# A nanobody against an RpiR-type helix-turn-helix protein, change by change

The starting design is a nanobody set against a mostly helical face of its target, an HTH rpiR-type domain-containing protein from Bacillales.

Target sequence: MSICESIKKRFIRLSKGQRRVAQFVLNDPSIVTTKIAAEVGKIAGVSESTVIRFCYAMDFAGYSELQRRMKEDLAYQK

Starting nanobody: QVQLVESGGGLVQPGRSLRLSCAASGYTLSIDLAAWYRQAPGKQRELVASIIGADYTIYADSVKGRFTISRDNGKNTVYLQMNSLKPEDTAVYYCNVGSGKYWGQGTQVTVSS

Predicted structure:
């Protein structure tokens, strides 16, 4: 199951701020692979801490793991 | 196979309205995120609006209050209602689903006197 499919399945259970992060990531997953957590927070209009908690809600150890997994997913879709 | 067909573009005067449609086949829009992007000549493609679920919507600041994204699950179609159009809205508008995986061919919107 891809990262984006996992996000969609969990979407309703996320907090309001986490859902904003999720929706921007679903719109353009490359924001994860090319930007740091603080920049993603700025894009989504939430704190960096909210981006980190989103990663935990997706069962990742943090933002770096989300980045790595997303890079793998996007490379595989080529 | 997935097909996305945009329609509803055209040449209009400033202040007028257009409604864009994106009809999908081979893909169920009602359970996924759908988005409208636009690209003006010489510029990068930018997000205009997105919708997921019943009413989780996001809008670019430049269109907020003027554009409305919606969908009709019975027609497997997503819409962009564009009111109070301005010359800076001139662009090719693209429908996107599957988080960047599937794109339509685009529909031209030109806002000019």
């Amino acid at each position: 199951m891809s990262i984006c499919e996992s996000i969609k399945k969990r979407f309703i259970r996320l907090s309001k701020g986490q859902r904003r992060v999720a929706q921007f990531v679903l719109n353009d997953p490359s924001i994860v692979t090319t930007k740091i957590a603080a920049e993603v927070g700025k894009i989504a209009g939430v704190s960096e801490s909210t981006v980190i908690r989103f990663c935990y809600a997706m069962d990742f150890a943090g933002y770096s793991e989300l980045q790595r997994r997303m890079k793998e997913d996007l490379a595989y879709q080529k | 196979q997935v097909q996305l067909v945009e329609s509803g573009g055209g040449l209009v005067q400033p202040g007028r309205s257009l409604r864009l449609s994106c009809a999908a086949s081979g893909y169920t829009l009602s359970i996924d995120l759908a988005a409208w992007y636009r690209q003006a000549p010489g510029k990068q493609r930018e997000l205009v609006a997105s919708i997921i679920g019943a009413d989780y919507t996001i809008y670019a600041d430049s269109v907020k209050g003027r554009f409305t994204i919606s969908r009709d699950n019975g027609k497997n179609t997503v819409y962009l209602q564009m009111n109070s159009l301005k010359p800076e809205d001139t662009a090719v508008y693209y429908c996107n689903v599957g988080s960047g995986k599937y794109w339509g061919q685009g529909t031209q919107v030109t806002v000019s006197s």

Numbering is sequential along each chain rather than by an antibody scheme. All structures and outcomes here are predictions, with no laboratory measurement of affinity behind them.

In the nanobody's CDR1, Asp32 forms a salt bridge with target Lys8, and Leu33 lies against target Gln23, Leu26 and Asn27. In CDR2, Ser50 hydrogen-bonds to target Gln23 and Asn27, while Ile52, Tyr56 and Ile58 together cover target Phe11, Ile12, Arg19, Gln23 and Phe24. Framework residues Tyr37 and Leu47 meet target Asn27, and CDR3's Ser99 reaches target Leu26 and Pro29.

Each round changes the nanobody and is compared with the parent sequence, meaning the best design so far.

## Round 1: Leu33Glu and Tyr56Leu

Leu33 touches target Gln23, Leu26 and Asn27; Tyr56 lies on target Phe11, Ile12 and Arg19. The pair is computed to be strongly unfavorable, with no reliable pose. Burying a charge or losing an aromatic ring could each be responsible.

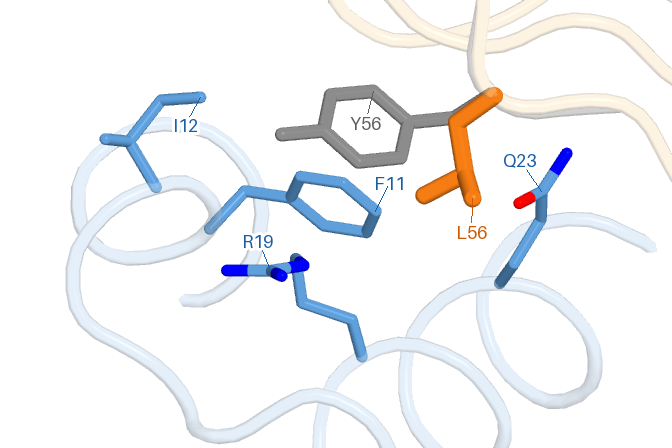
Tyr56Leu overlaid on the parent's pose near target Phe11, Ile12, Arg19 and Gln23, with the old side chain gray, the new one orange and the target blue. Here and below, any dashes link polar atoms that lie close in one sampled model; the text goes by what most predictions agree on, which may be fewer bonds.

## Round 2: Ser50Gln and Ile52Thr

Ser50 hydrogen-bonds to target Gln23 and Asn27, and Ile52 rests on target Phe11 and Gln23. Computed binding goes down sharply, and the placement becomes uncertain. Glutamine may be too long, or threonine too polar beside a phenyl ring.

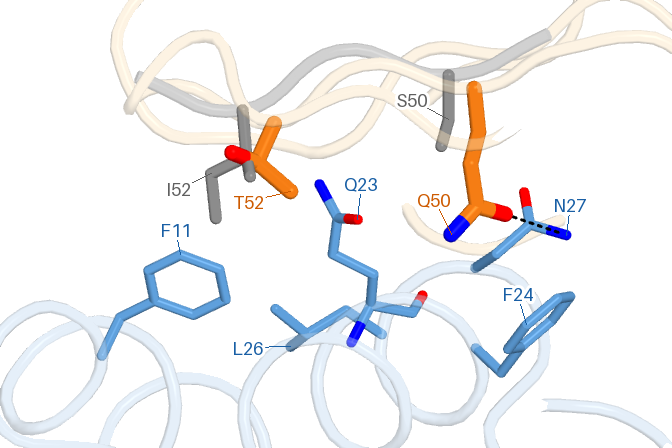
Ser50Gln and Ile52Thr with target Phe11, Gln23 and Asn27.

## Round 3: Ser50Arg and Ser99Phe

Ser50 changes again, along with Ser99, which hydrogen-bonds to the backbone of target Leu26. The variant ranks far lower and finds no convincing pose. Both changes put bulk where a small hydroxyl fits, so crowding is plausible.

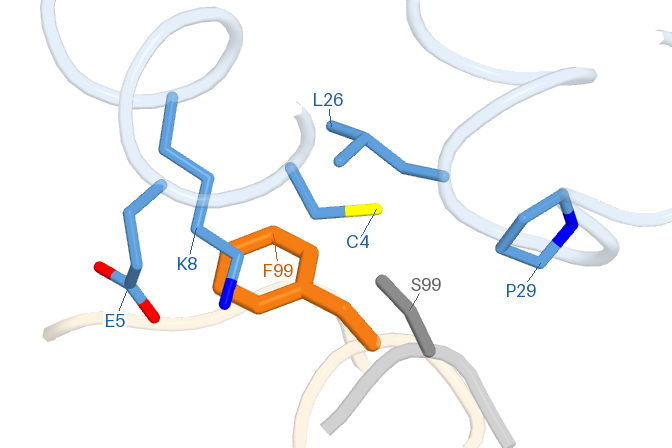
Ser99Phe overlaid on the parent's pose near target Lys8, Leu26 and Pro29.

## Round 4: Ser50Thr

This single change adds a methyl group to the residue bonding with target Gln23 and Asn27. It is computed to be very unfavorable, leaving no dependable pose. Since threonine keeps the hydroxyl, the likely problem is a lack of room for its branch.

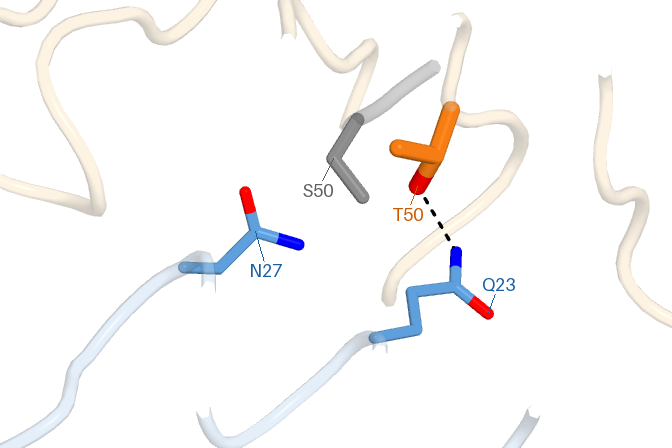
Ser50Thr with target Gln23 and Asn27.

## Round 5: Gly53Leu and Ala54Lys

Neither of these CDR2 residues has a consistent target contact. The variant ranks higher and becomes the parent sequence. Leu53 now lies against target Phe11, while Lys54 finds no lasting partner. Extra hydrophobic cover on the ring is the likelier explanation, though neither change is tested alone.

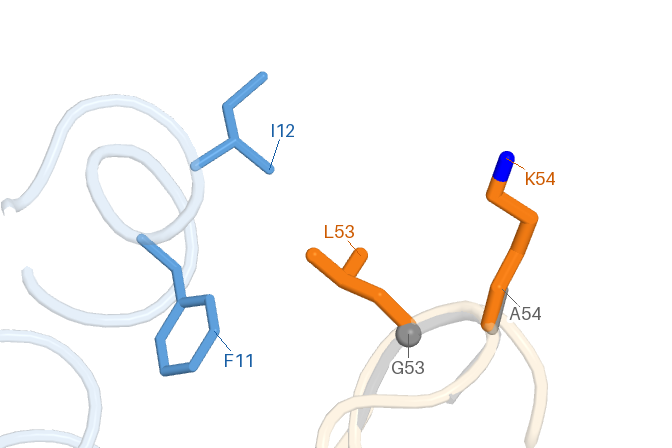
Gly53Leu and Ala54Lys with target Phe11 and Ile12.

## Round 6: Leu33Trp

Leu33 sits against target Leu26 and Asn27. With tryptophan there, computed binding drops steeply and no clear pose emerges. The indole is probably too large for the space.

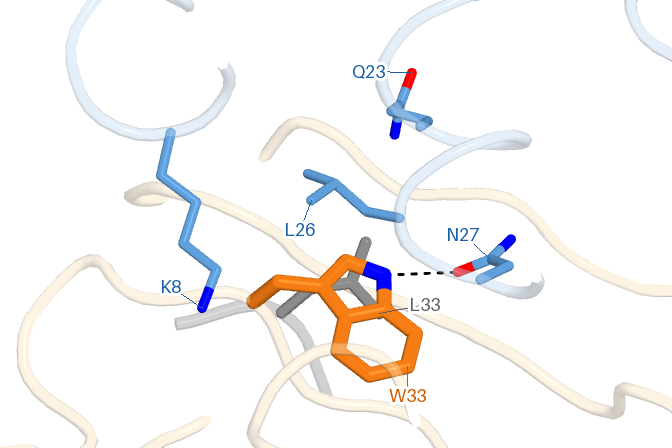
Leu33Trp with target Gln23, Leu26 and Asn27.

## Round 7: Tyr56Phe

In the parent sequence, Tyr56 touches target Phe11 and Arg19, and its backbone hydrogen-bonds to target Gln23. Removing the hydroxyl is computed to be favorable, so Phe56 is carried forward. It keeps those contacts and also reaches target Ile12, suggesting that the ring is what matters on this largely nonpolar patch.

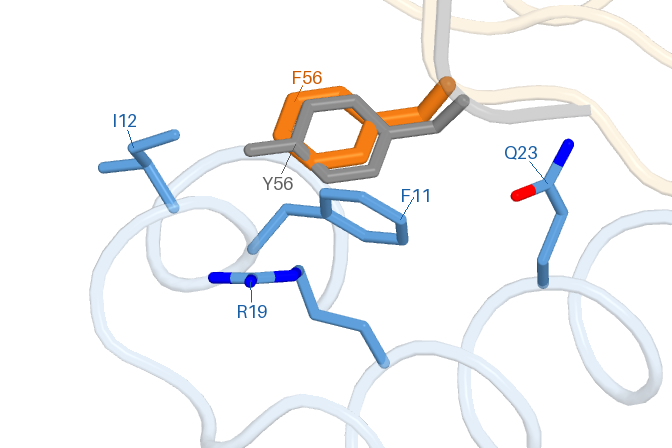
Tyr56Phe with target Phe11, Ile12, Arg19 and Gln23.

## Round 8: Ile51Tyr and Leu53Phe

Ile51 only grazes target Gln23, while Leu53 contacts target Phe11. This pair ranks much lower, without a trustworthy pose. Position 51 usually points into a nanobody's core, so tyrosine could distort CDR2, but Phe53 may also fit poorly.

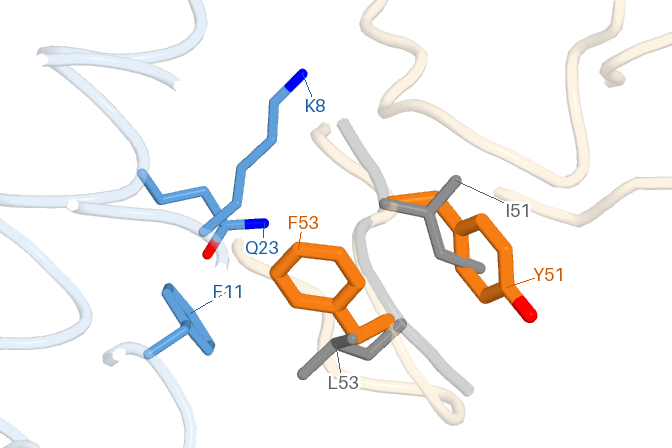
Leu53Phe and Ile51Tyr with target Lys8, Phe11 and Gln23.

## Round 9: Leu53Asn and Ser99Pro

Leu53 covers target Phe11, and Ser99 bonds to the backbone of target Leu26. Computed binding goes far down, and the pose is unresolved. Asparagine gives up a hydrophobic contact, while proline removes a hydroxyl and constrains CDR3; either might hurt.

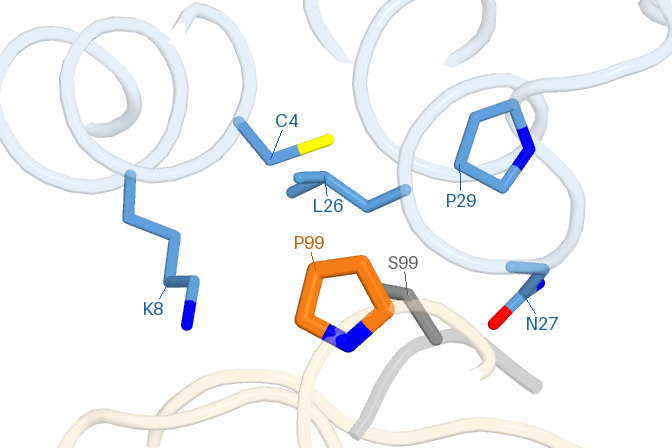
Ser99Pro with target Leu26, Asn27 and Pro29.

## Round 10: Leu29Gly, Leu33Val and Phe56Tyr

Leu29 has no regular target contact, Leu33 touches target Leu26 and Asn27, and Phe56 spans target Phe11, Ile12 and Arg19. The combination ranks higher and is the new parent sequence.

Val33 keeps both neighbors. The restored Tyr56 retains target Phe11 and its backbone bond to target Gln23, but loses the other contacts. Target Asn27 trades the nanobody's Tyr37 and Leu47 for a backbone hydrogen bond from Ala34 and contact with Ala35, and Ser50 presses against target Gln23. Smaller side chains may let CDR1 settle closer, although the three changes cannot be separated here.

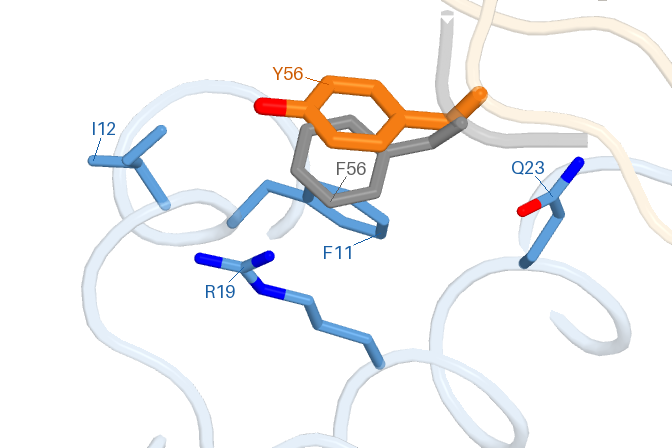
Phe56Tyr with target Phe11, Ile12, Arg19 and Gln23.

## Round 11: Ala34Ile and Ser99Gly

Ala34's backbone bonds to target Asn27, and Ser99 bonds to the backbone of target Leu26. The result is computed to be heavily unfavorable, with no settled pose. Isoleucine may displace the CDR1 backbone, and glycine has no side chain to bond with.

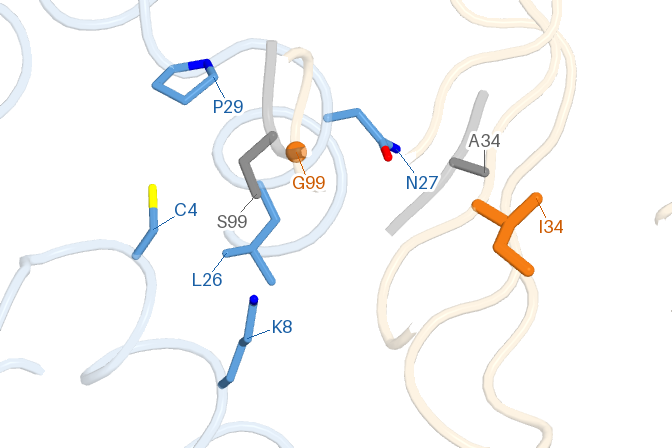
Ser99Gly and Ala34Ile with target Leu26, Asn27 and Pro29.

## Round 12: Ser50Ile, Tyr56Leu and Ser99Arg

These positions contact target Gln23 and Asn27, Phe11 and Gln23, and Leu26, respectively. The variant ranks far below the parent sequence and cannot be placed reliably. Crowding at 50, the missing ring at 56 and a positive charge near target Lys8 are all possible causes.

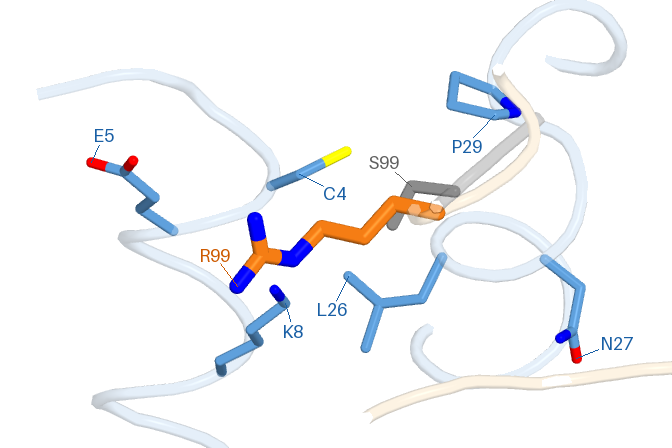
Ser99Arg overlaid on the parent's pose near target Glu5, Lys8 and Leu26.

## Round 13: Asp32Glu and Ser99Glu

Asp32 pairs with target Lys8, while Ser99 bonds to the backbone of target Leu26. Computed binding goes up, and both changes enter the parent sequence. Each glutamate forms a salt bridge with target Lys8, and Glu99 exchanges the old hydrogen bond for contact with target Cys4. Both also lie near the negatively charged target Glu5, but attraction to the lysine apparently outweighs that repulsion.

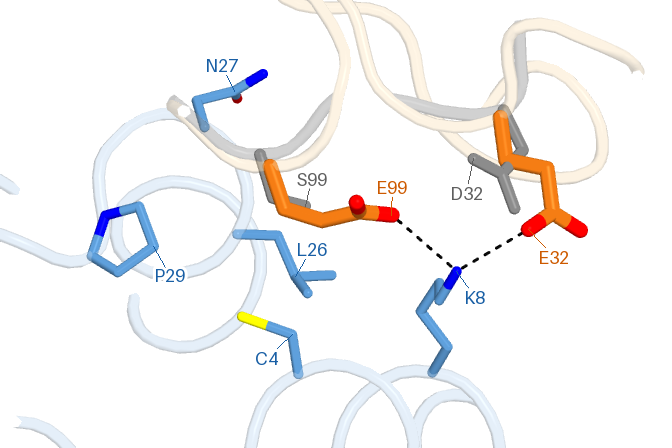
Ser99Glu and Asp32Glu with target Cys4, Lys8 and Leu26.

## Round 14: Val33Leu

Val33, against target Leu26 and Asn27, returns to the original leucine. The design ranks much lower. Leu33 touches the same residues, but the nanobody loses Ala34's bond to target Asn27, Leu53's contact with target Lys8 and Ile58's with target Arg20. In exchange, Tyr56 regains target Ile12 and Arg19, and Ser50 adds a backbone bond to target Gln23. Leucine works in earlier parents, but here its extra length seems to push the nanobody out of a better fit.

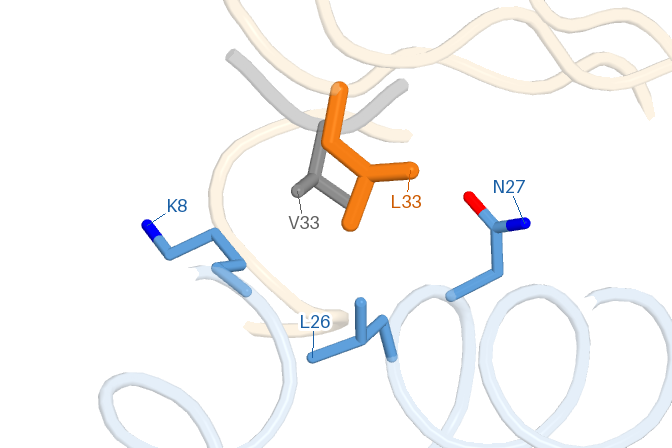
Val33Leu with target Lys8, Leu26 and Asn27.

## Round 15: Glu32Leu, Val33Ser and Glu99Asp

Both glutamates pair with target Lys8, and Val33 contacts target Leu26 and Asn27. Together the changes are computed to be very unfavorable, and the pose is indeterminate. Leucine cannot form a salt bridge, aspartate may fall short of one, and serine offers little hydrophobic surface.

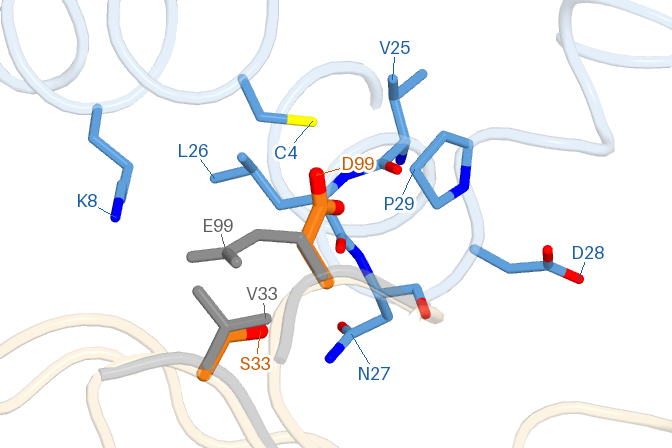
Glu99Asp and Val33Ser overlaid on the parent's pose near target Lys8, Leu26 and Asn27.

## Round 16: Glu32Leu and Lys101Glu

Glu32 pairs with target Lys8, whereas Lys101 just brushes target Gln77. Computed binding falls a long way, with no credible pose. The lost salt bridge is the natural suspect, though the charge reversal at 101 may contribute.

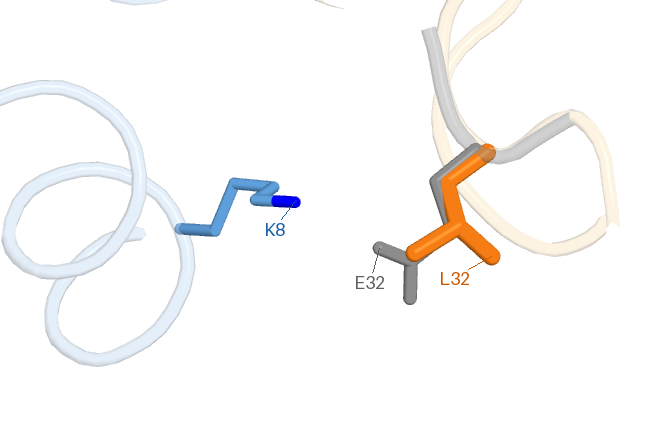
Glu32Leu overlaid on the parent's pose near target Lys8.

## Round 17: Ile52His

Ile52 rests on target Phe11 and Gln23. The histidine variant ranks far lower and lacks a well-defined pose. A flat, polar ring probably fills this space poorly compared with a branched hydrocarbon.

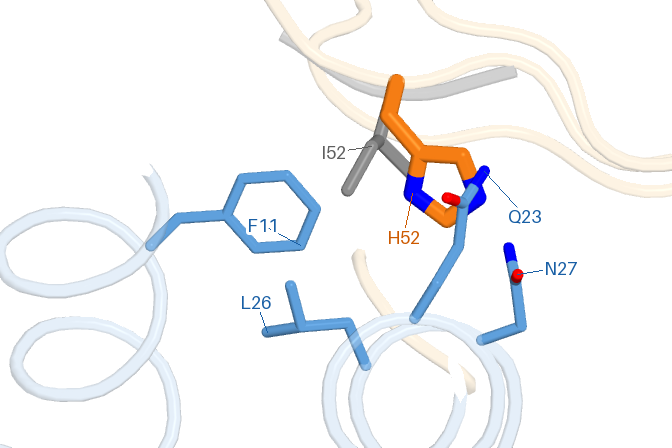
Ile52His overlaid on the parent's pose near target Phe11 and Gln23.

## The final design and what the target favors

The best design comes from round 13. It carries Leu29Gly, Asp32Glu, Leu33Val, Gly53Leu, Ala54Lys and Ser99Glu, ranks far higher than the start and has a confidently predicted interface.

Final nanobody: QVQLVESGGGLVQPGRSLRLSCAASGYTGSIEVAAWYRQAPGKQRELVASIILKDYTIYADSVKGRFTISRDNGKNTVYLQMNSLKPEDTAVYYCNVGEGKYWGQGTQVTVSS

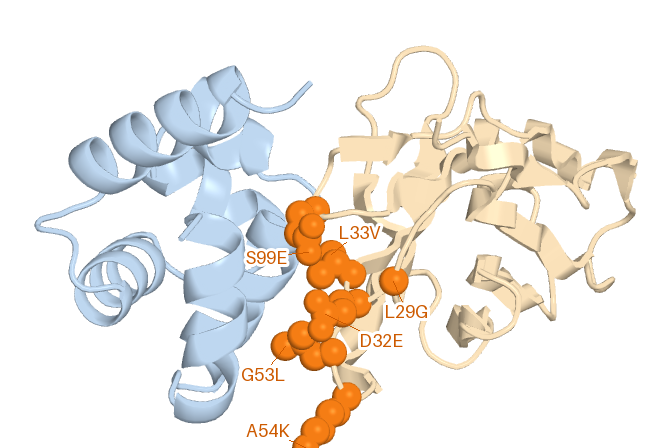
The whole final complex, with the target pale blue, the nanobody pale orange and side chains that differ from the start as orange spheres.

Around target Phe11, the predictions favor hydrophobic cover from the nanobody's Ile52, Leu53 and an aromatic residue at 56. Phenylalanine beats tyrosine there in the one direct comparison, though the final design has tyrosine. Ile58 extends the contact over target Arg20, Gln23 and Phe24.

At target Gln23, Leu26 and Asn27, they favor small residues and a close approach: serine at 50, valine at 33, and backbone hydrogen bonds to target Asn27 from Ala34 and Gly100. At target Lys8, they favor acidic partners, with glutamates at 32 and 99 supported as a pair.

The clearest things to avoid, each computed to be unfavorable alone, are threonine at 50, histidine at 52, tryptophan at 33 and, in the final setting, leucine at 33. Removing the acid at 32 or the ring at 56 also looks risky, though both are tested only alongside other changes.